Q: What are the starting molecules, and how do they sit together?

A: The target is a probable chorismate pyruvate-lyase from Burkholderia: MHWVDSIDIDVLPVEACWLQAGGSLTRRLQALGEYSLSVVSEHRAFPHADEMAGLEGFGAQDCWIREVVMSLDGVPCVCARTLVPTSGIDSDWQDVRKLGNVPLGHLLYHPSITRTCFEYSVVEGRSPLADLSLRFGRISGRRLARRSRFFKSEIPIQVSECFLPDFWSFAAPQVLEAECAG

The binder is a nanobody: QVQLQESGGGLVQPGGSLRLSCAASGRTDSNFTLGWFRQAPGKGREFVASIFWKLDITDYTDSVKGRFTISRDNAKNTMYLQMNNLKPEDTATYYCARIPSEGEKPGSQEEYHWGQGTQVTVSS

A model of the two together, with the target as the first chain:
């Protein structure tokens, strides 16, 4: 996948709004419908090359990986892939393993945590996020992604989120266009 | 609406102990974090300890690890901070806060819901 620091990819205004919106994705999703979260997998694996670049300094090691799908009214809308370097999952990030179906935001929006700016991509080719995103919703339609890193100390956790094609039926006509038009 | 009331502050000699309480009232689910913060004169509010209620996940600032213990009583909807081996630098107003899982920035205190505070003074 090709990650960029600014949205200059060809997106609709509503798409740009959701990709760029700060704050809690969970809170924003809950405003659109009945939110649920399902854990797809939790495992250890070596990160993919594009994932390693985001973890520079910590990317040349196995990661603990958490994959989830978030649904509105039972419809898959967002999938996410979280990477925690092994050195972090064995130390400052150890509680990530305790979450189960609890959204990760409960650990990330905390006084000791800082967050990087977003990077953006259109999901393409073979990558773990692409493979995850194709398991849910309709096959056709563009899959737009963002990622950022969170720091509790030195060790990052990388969260990559993909907006699935069916999501835009919930978002396209709504309040977010007005919020982003400003 | 959640309301937070701290108690248990006071004057104590160095090496002493205090236990702070934070009673939470109003309707809350278990998917929330309560925290202790402290503010010395002329300084901002600094993080001391937190507890994620549903999973009993705790966190501490480095300067209090091993001396302070955060806990909860689910039946009483009350959070505690046991403070042992108190030092003069622990002197501050201590605040209970509800930390939303959904904020504008990690680490930002803008959306916190605060109690009124309780004074802790460590002095010989």
């Amino acid at each position: 996948m090709h990650w960029v620091d600014s949205i200059d990819i060809d997106v609709l205004p509503v798409e740009a709004c959701w990709l760029q919106a700060g704050g809690s994705l969970t809170r924003r999703l809950q405003a659109l419908g009945e939110y649920s979260l399902s854990v797809v997998s939790e495992h250890r694996a070596f990160p993919h090359a594009d994932e390693m670049a985001g973890l520079e300094g910590f990317g040349a090691q196995d990661c603990w990986i958490r994959e989830v799908v978030m649904s509105l009214d039972g419809v898959p809308c967002v999938c996410a892939r979280t990477l925690v370097p092994t050195s972090g999952i064995d130390s400052d990030w150890q509680d990530v393993r305790k979450l189960g179906n609890v959204p990760l935001g409960h650990l990330l929006y905390h006084p000791s945590i800082t967050r990087t700016c977003f990077e953006y991509s259109v999901v393409e080719g073979r990558s773990p996020l692409a493979d995850l995103s194709l398991r849910f919703g309709r096959i056709s339609g563009r899959r737009l992604a963002r990622r950022s890193r969170f720091f509790k100390s030195e060790i990052p956790i990388q969260v990559s989120e993909c907006f699935l094609p069916d999501f835009w039926s919930f978002a396209a006509p709504q309040v977010l266009e007005a919020e982003c038009a400003g | 609406q959640v309301q937070l009331q701290e108690s248990g502050g006071g004057l104590v000699q160095p090496g002493g102990s205090l236990r702070l309480s934070c009673a939470a009232s109003g309707r809350t689910d278990s998917n929330f974090t309560l925290g202790w913060f402290r503010q010395a004169p002329g300084k901002g509010r600094e993080f001391v300890a937190s507890i994620f209620w549903k999973l009993d996940i705790t966190d501490y600032t480095d300067s209090v690890k091993g001396r302070f213990t955060i806990s909860r009583d689910n039946a009483k909807n009350t959070m505690y901070l046991q403070m042992n081996n108190l030092k003069p630098e622990d002197t501050a107003t201590y605040y209970c806060a509800r930390i939303p899982s959904e904020g504008e920035k990690p680490g930002s205190q803008e959306e916190y819901h605060w109690g009124q505070g309780t004074q802790v003074t460590v002095s010989s």

Numbering runs sequentially along each chain, not by an antibody scheme. Every structure and binding outcome here is computed, not measured.

The binder's CDR2 lies along a helical stretch of the target, from Asp95 to Leu107, and reaches His110 and Lys152. Framework residues Phe37 and Phe47 rest on target Pro111. CDR3 spans target Ser24 and Arg27, the loop from Tyr109 to Arg115, and Phe150. This design is the first incumbent, the running best against which each candidate is compared.

Q: Binder Thr58, in CDR2, only grazes target Asp95. What does T58N do?

A: The swap is predicted to be neutral, and the incumbent stays. Asparagine grazes Asp95 too, so this looks like an exchange of small polar groups at the margin.

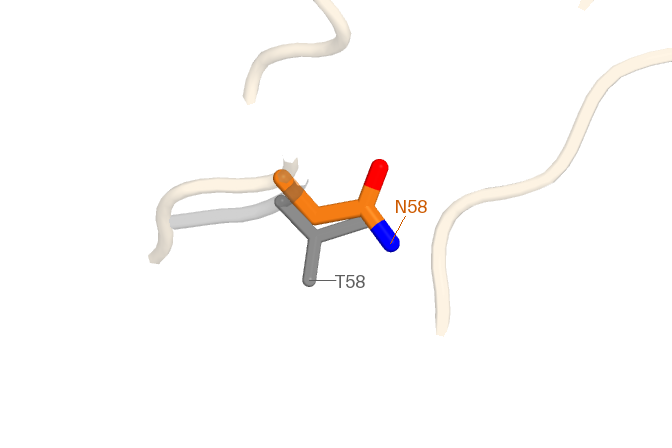
T58N, with no target residue near enough to draw; close-ups show old side chains in gray, new ones in orange and target residues in blue. In every panel, a dashed line is a polar contact in that particular model; a bond that most other predictions lack is treated as absent in the text.

Q: In CDR3, Ile99 packs against target Pro111. How about I99L?

A: Predicted binding is weaker. Leucine finds no steady partner, and despite gains elsewhere, binder Phe37 also loses Pro111. Moving the side chain's branch point probably disturbs the local fit.

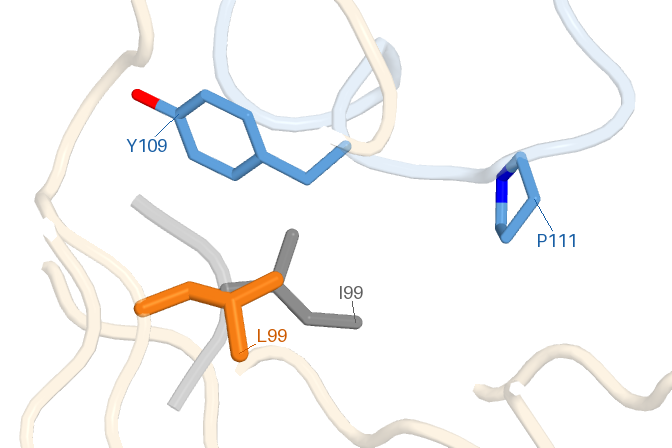
I99L beside target Tyr109 and Pro111.

Q: What about T33V+G103F+G107R? Thr33, in CDR1, brushes target His106. In CDR3, Gly103 brushes target Gly23, Ser24 and Tyr109, while Gly107 makes backbone hydrogen bonds with target His110 and Ile113.

A: The calculation strongly disfavors it and yields no reliable pose. Two bulky replacements for glycine may crowd the loop, but no swap can be singled out.

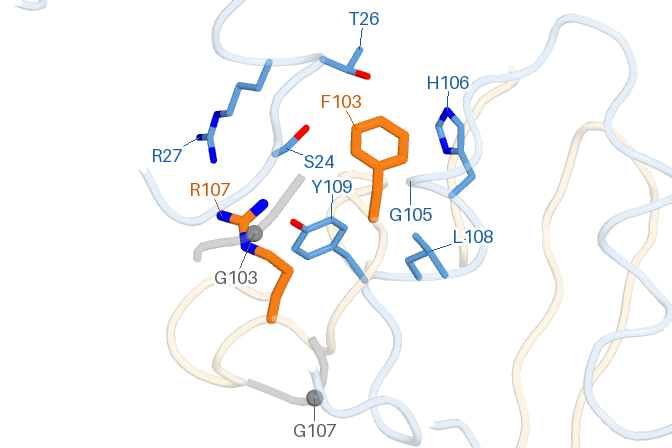
G103F and G107R overlaid on the earlier pose, near target Ser24, Arg27 and Tyr109.

Q: And S50L+E102D+G107N? Ser50, in CDR2, hydrogen-bonds to target His110, CDR3's Glu102 lies against target Ser24 and Arg27, and Gly107 has those backbone bonds.

A: This is predicted to be beneficial and becomes the incumbent. Leu50 packs on target His110 and Pro111, Asp102 forms a salt bridge with Arg27, and Asn107 rests on Pro111 and Ile113. Binder Phe52 and Leu55 also gain target Leu107. Added packing and charge pairing plausibly outweigh the lost hydrogen bonds, though the credit is shared.

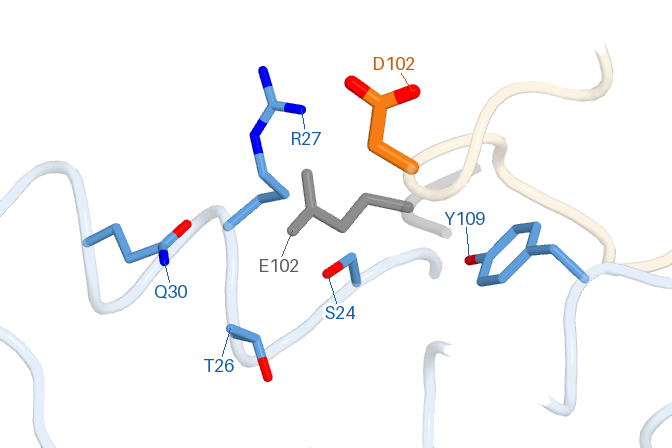
E102D near target Ser24, Arg27 and Gln30.

Q: Phe52, in CDR2, now covers target His106, Leu107 and His110. Ile57 lies on target Asp95 and Lys98, and Gly103's backbone bonds to target Tyr109. How does F52W+I57R+G103R fare?

A: It is predicted to be very harmful, with no dependable pose. All three side chains grow, and one arginine would sit near target Lys98, so crowding or repulsion could be responsible.

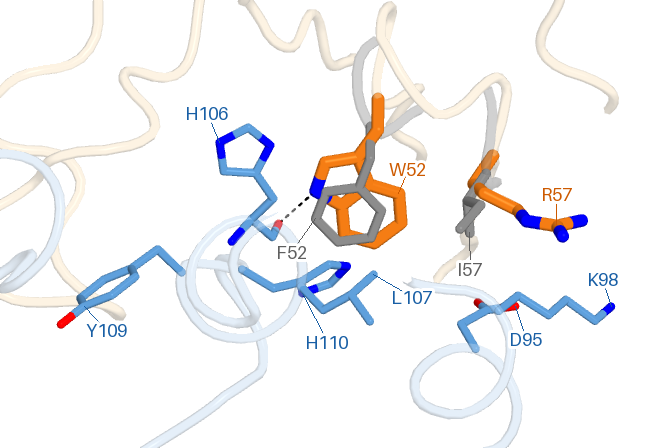
F52W and I57R among target Asp95, Lys98, His106, Leu107 and His110.

Q: What of L50T+F52L+Y112F? Leu50 and Phe52 have the contacts just described, and CDR3's Tyr112 skims target His110 and Pro111.

A: Predicted binding is much weaker. Thr50 keeps its packing and hydrogen-bonds to His110, but Leu52 holds only His106 and Phe112 has no steady contact. Binder Leu55 also loses target Leu107. Thinner coverage of that helix may contribute.

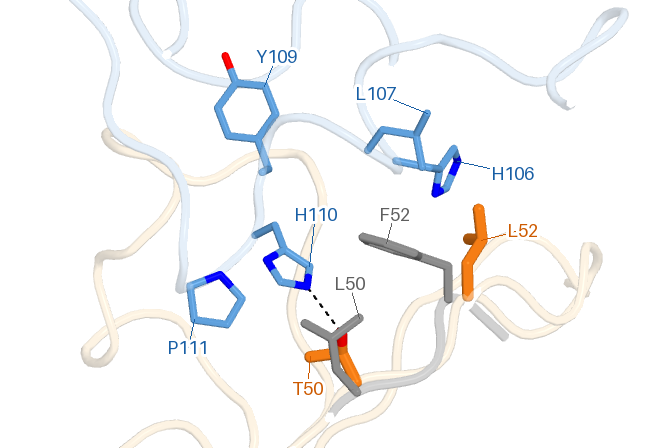
F52L and L50T beside target His106, Leu107, His110 and Pro111.

Q: Within CDR3, Ser101 lightly touches target Ser24, Arg27 and Tyr109, Asp102 pairs with Arg27, and Tyr112 skims the target loop. What happens with S101A+D102E+Y112D?

A: The set is strongly disfavored, and no convincing pose emerges. Glu102 was compatible with the starting pose, which casts some suspicion on the other swaps, but the old contacts do not explain so large a drop.

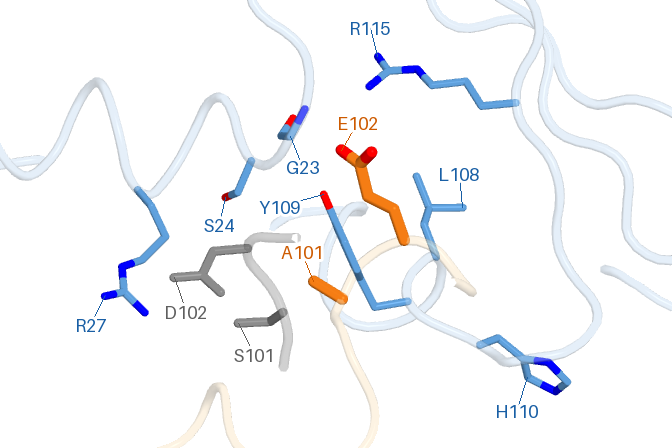
D102E and S101A superimposed on the earlier pose, near target Ser24, Arg27 and Tyr109.

Q: How about F52G+Y112Q, changing the ring over target His106, Leu107 and His110 and the one near Pro111?

A: This is predicted to be highly deleterious, leaving the pose uncertain. Glycine has no side chain to cover that patch, a likely cost, though Gln112 may contribute.

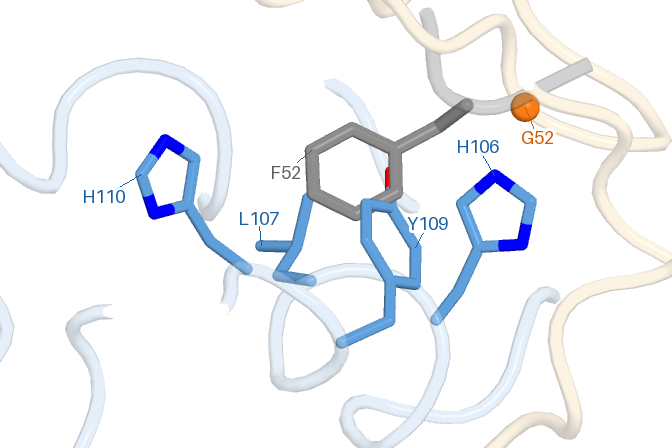
F52G beside target His106, Leu107 and His110.

Q: Thr33 brushes target His106. Pro106, in CDR3, packs on target Ile113, Arg115 and Phe150, with a backbone bond to His110. What does T33N+P106I give?

A: The calculation favors it, making it the incumbent. Asn33 hydrogen-bonds to the backbone of target Tyr109. Ile106 keeps the bond to His110 and packs among Tyr109, Ile113, Thr114 and Phe150, while binder Asn107 gains a bond to Ile113's backbone. An amide reaching the main chain and a branched hydrocarbon in a largely nonpolar site both make sense, and either could drive the gain.

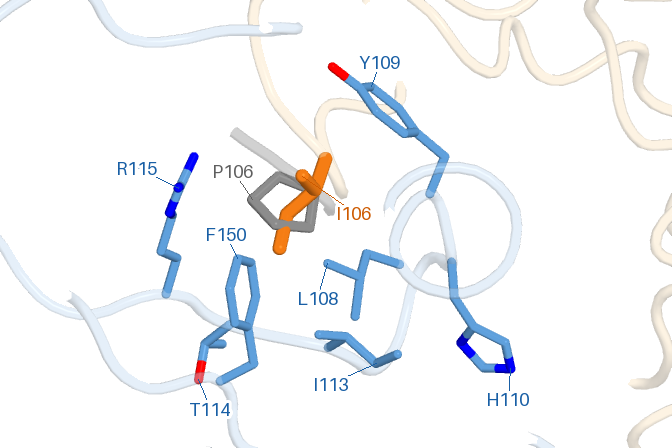
P106I among target Tyr109, Ile113, Thr114 and Phe150.

Q: And K54Y+I99N+I106N? CDR2's Lys54 grazes target Val102 and His106, Ile99 grazes target Tyr109 and Pro111, and Ile106 fills the site by Phe150.

A: Predicted binding is far weaker, without a trustworthy pose. Putting polar amides into nonpolar surroundings could be costly, although the three effects cannot be separated.

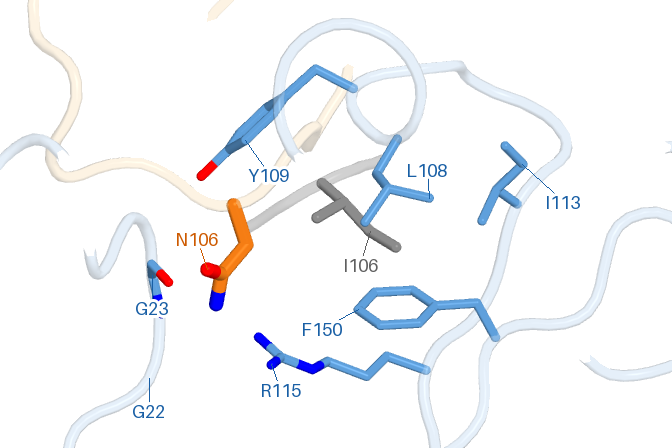
I106N placed on the earlier pose, near target Tyr109, Ile113 and Phe150.

Q: Asn31, in CDR1, just reaches target His106, and CDR2's Leu55 lies across target Leu99, Val102 and Leu107. What about N31Y+L55I?

A: The pair is predicted to be harmful. Tyr31 packs on His106 and hydrogen-bonds to target Gln30, but Ile55 retains only Val102, and binder Phe52 loses target His110. The new contacts apparently fail to offset the lost packing.

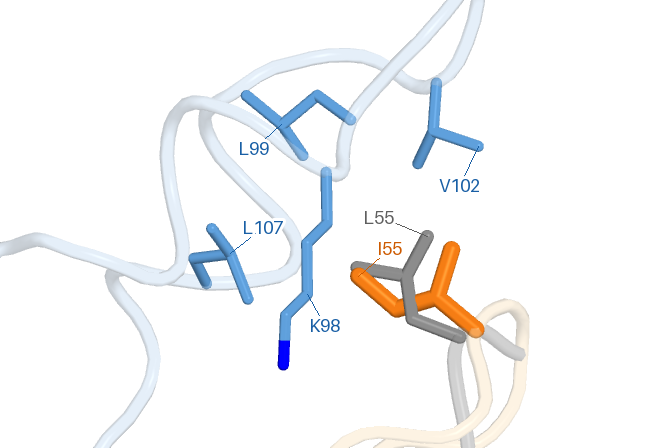
L55I near target Leu99, Val102 and Leu107.

Q: What does F52L do alone, where the ring spans target His106, Leu107 and His110?

A: It is disfavored. Leu52 keeps only Leu107, and binder Leu55 loses its hold on that residue. A broad, flat ring seems to bridge the two histidines in a way leucine cannot.

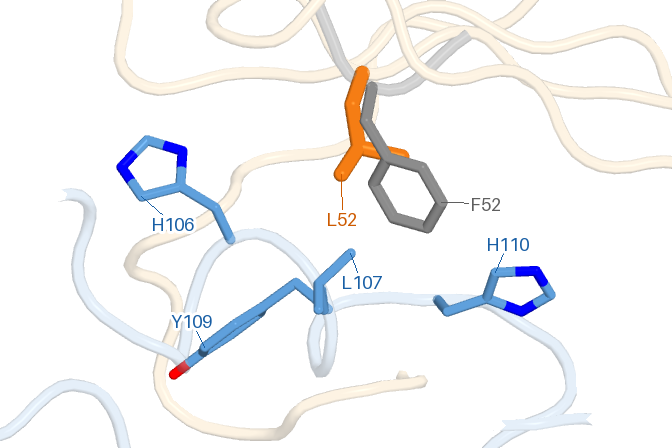
F52L against target His106, Leu107 and His110.

Q: Asp59, in CDR2, hydrogen-bonds to target His110 and forms a salt bridge with target Lys152. How does D59Y fare?

A: This single swap is predicted to be severely deleterious, and no reliable pose remains. Tyrosine removes the charge and adds bulk, so a compact carboxylate probably matters here.

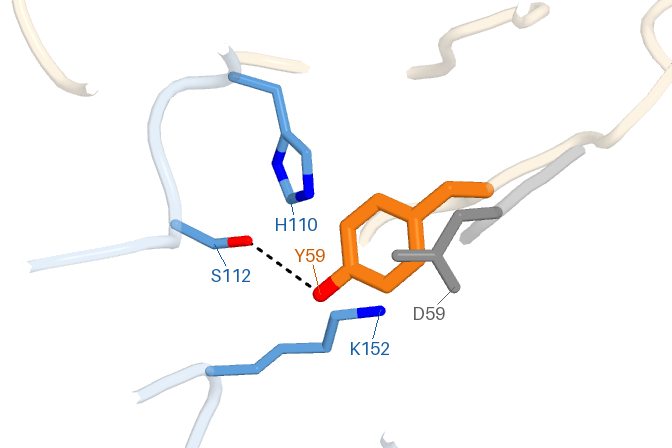
D59Y near target His110, Ser112 and Lys152.

Q: What about F52L+I99T+G103L? Phe52 spans its usual patch, Ile99 grazes target Tyr109 and Pro111, and Gly103's backbone bonds to Tyr109.

A: Predicted binding is much weaker. Leu52 again holds only target Leu107, and Thr99 just brushes Tyr109. Leu103 packs on target Gly23, Leu108 and Tyr109, but binder Glu104 and Ile106 lose backbone bonds to target Gly23 and His110. A displaced CDR3 may compound the known cost of F52L.

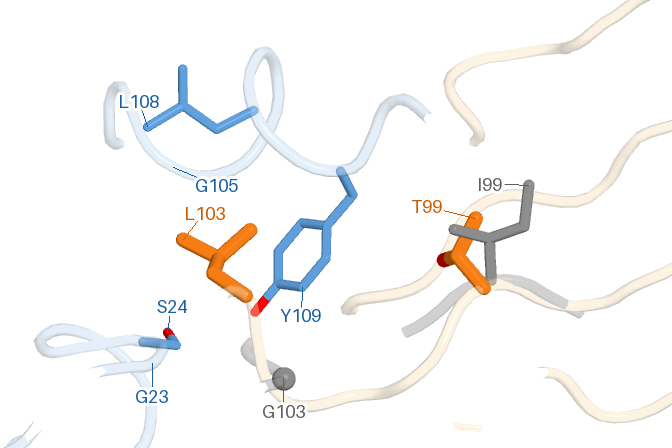
G103L and I99T near target Gly23, Leu108 and Tyr109, with the old binder laid onto the new pose.

Q: Ser101 now rests on target Tyr109, and Tyr112 still skims target His110 and Pro111. What does S101G+Y112V do?

A: The calculation strongly disfavors it and settles on no credible pose. Glycine may loosen CDR3, or Tyr112 may support the loop's shape, which its slight target contacts would not reveal.

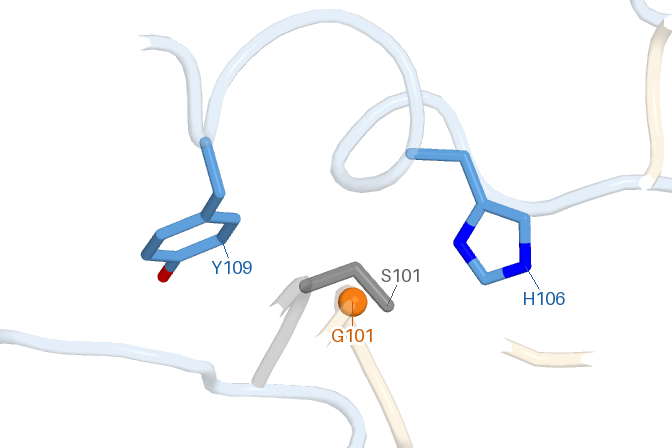
S101G beside target His106 and Tyr109.

Q: And S101T, at that same contact with target Tyr109?

A: It is predicted to be helpful and becomes the incumbent. Thr101 packs on both His106 and Tyr109. Binder Asn33 adds a bond to His106's backbone, while Lys54 and Ile99 settle onto target Val102 and Tyr109, respectively. The extra methyl probably fills a small gap while preserving the hydroxyl.

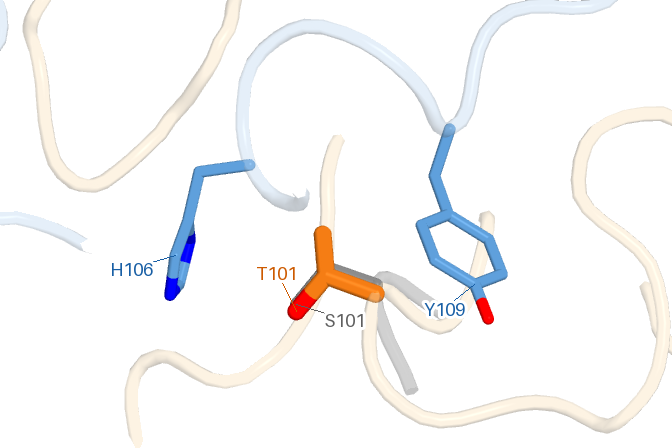
S101T beside target His106 and Tyr109.

Q: In CDR1, Asn31 grazes target His106, and Phe32 has no steady partner. How about N31Y+F32Y?

A: Predicted binding is weaker. Tyr31 only brushes target Arg27 and His106, and Tyr32 makes no lasting contact. Binder Lys54 loses target Val102, and the salt bridge to Arg27 passes from binder Glu104 to Asp102. The added bulk seems to shift the interface without extending it.

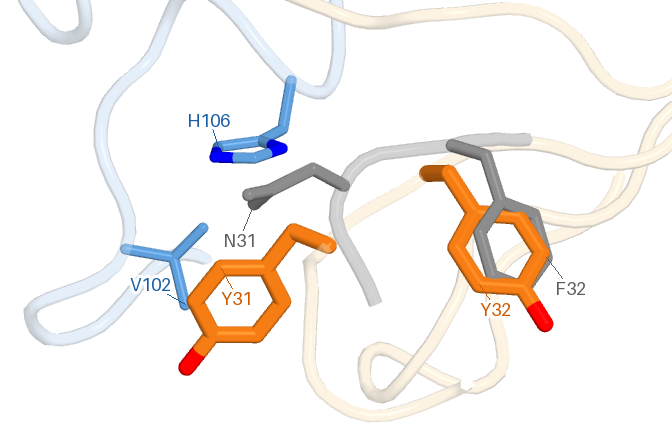
N31Y and F32Y near target Val102 and His106.

Q: Which design comes out best?

A: The one carrying T33N+S50L+S101T+E102D+P106I+G107N, with a confidently modelled interface and predicted binding far stronger than at the start: QVQLQESGGGLVQPGGSLRLSCAASGRTDSNFNLGWFRQAPGKGREFVALIFWKLDITDYTDSVKGRFTISRDNAKNTMYLQMNNLKPEDTATYYCARIPTDGEKINSQEEYHWGQGTQVTVSS

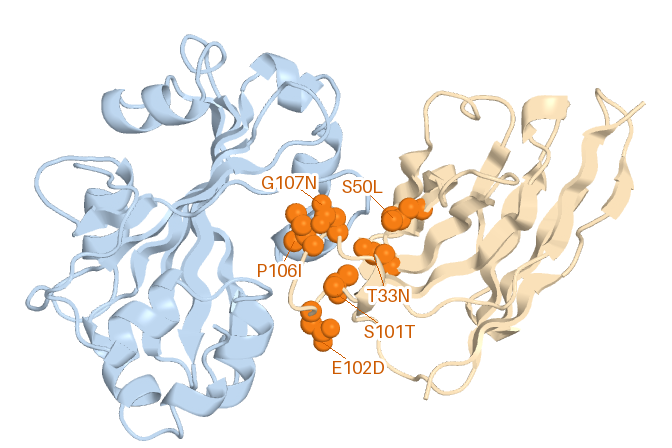
The final complex, with the target pale blue, the binder pale orange and changed side chains as orange spheres.

Q: What does this target want from a binder?

A: The predictions favor close coverage of target His106 to Ile113. Single swaps give the clearest guidance on the binder: phenylalanine at 52 across the histidines and Leu107, aspartate at 59 facing His110 and Lys152, threonine at 101 against His106 and Tyr109, and isoleucine over leucine at 99.

Combined swaps support nonpolar Leu50, Leu55 and Ile106, amides at 33 and 107 that bond to the target's backbone, and Asp102 near target Arg27, which binder Glu104 also engages. Framework Phe37 and Phe47 cover target Pro111 throughout the start and final designs.

The predictions argue against shrinking binder Phe52 or trading Asp59 for a bulky neutral ring. Enlarging Gly103, replacing Tyr112 and putting tyrosine at 31 also appear only in disfavored candidates, though always alongside other swaps.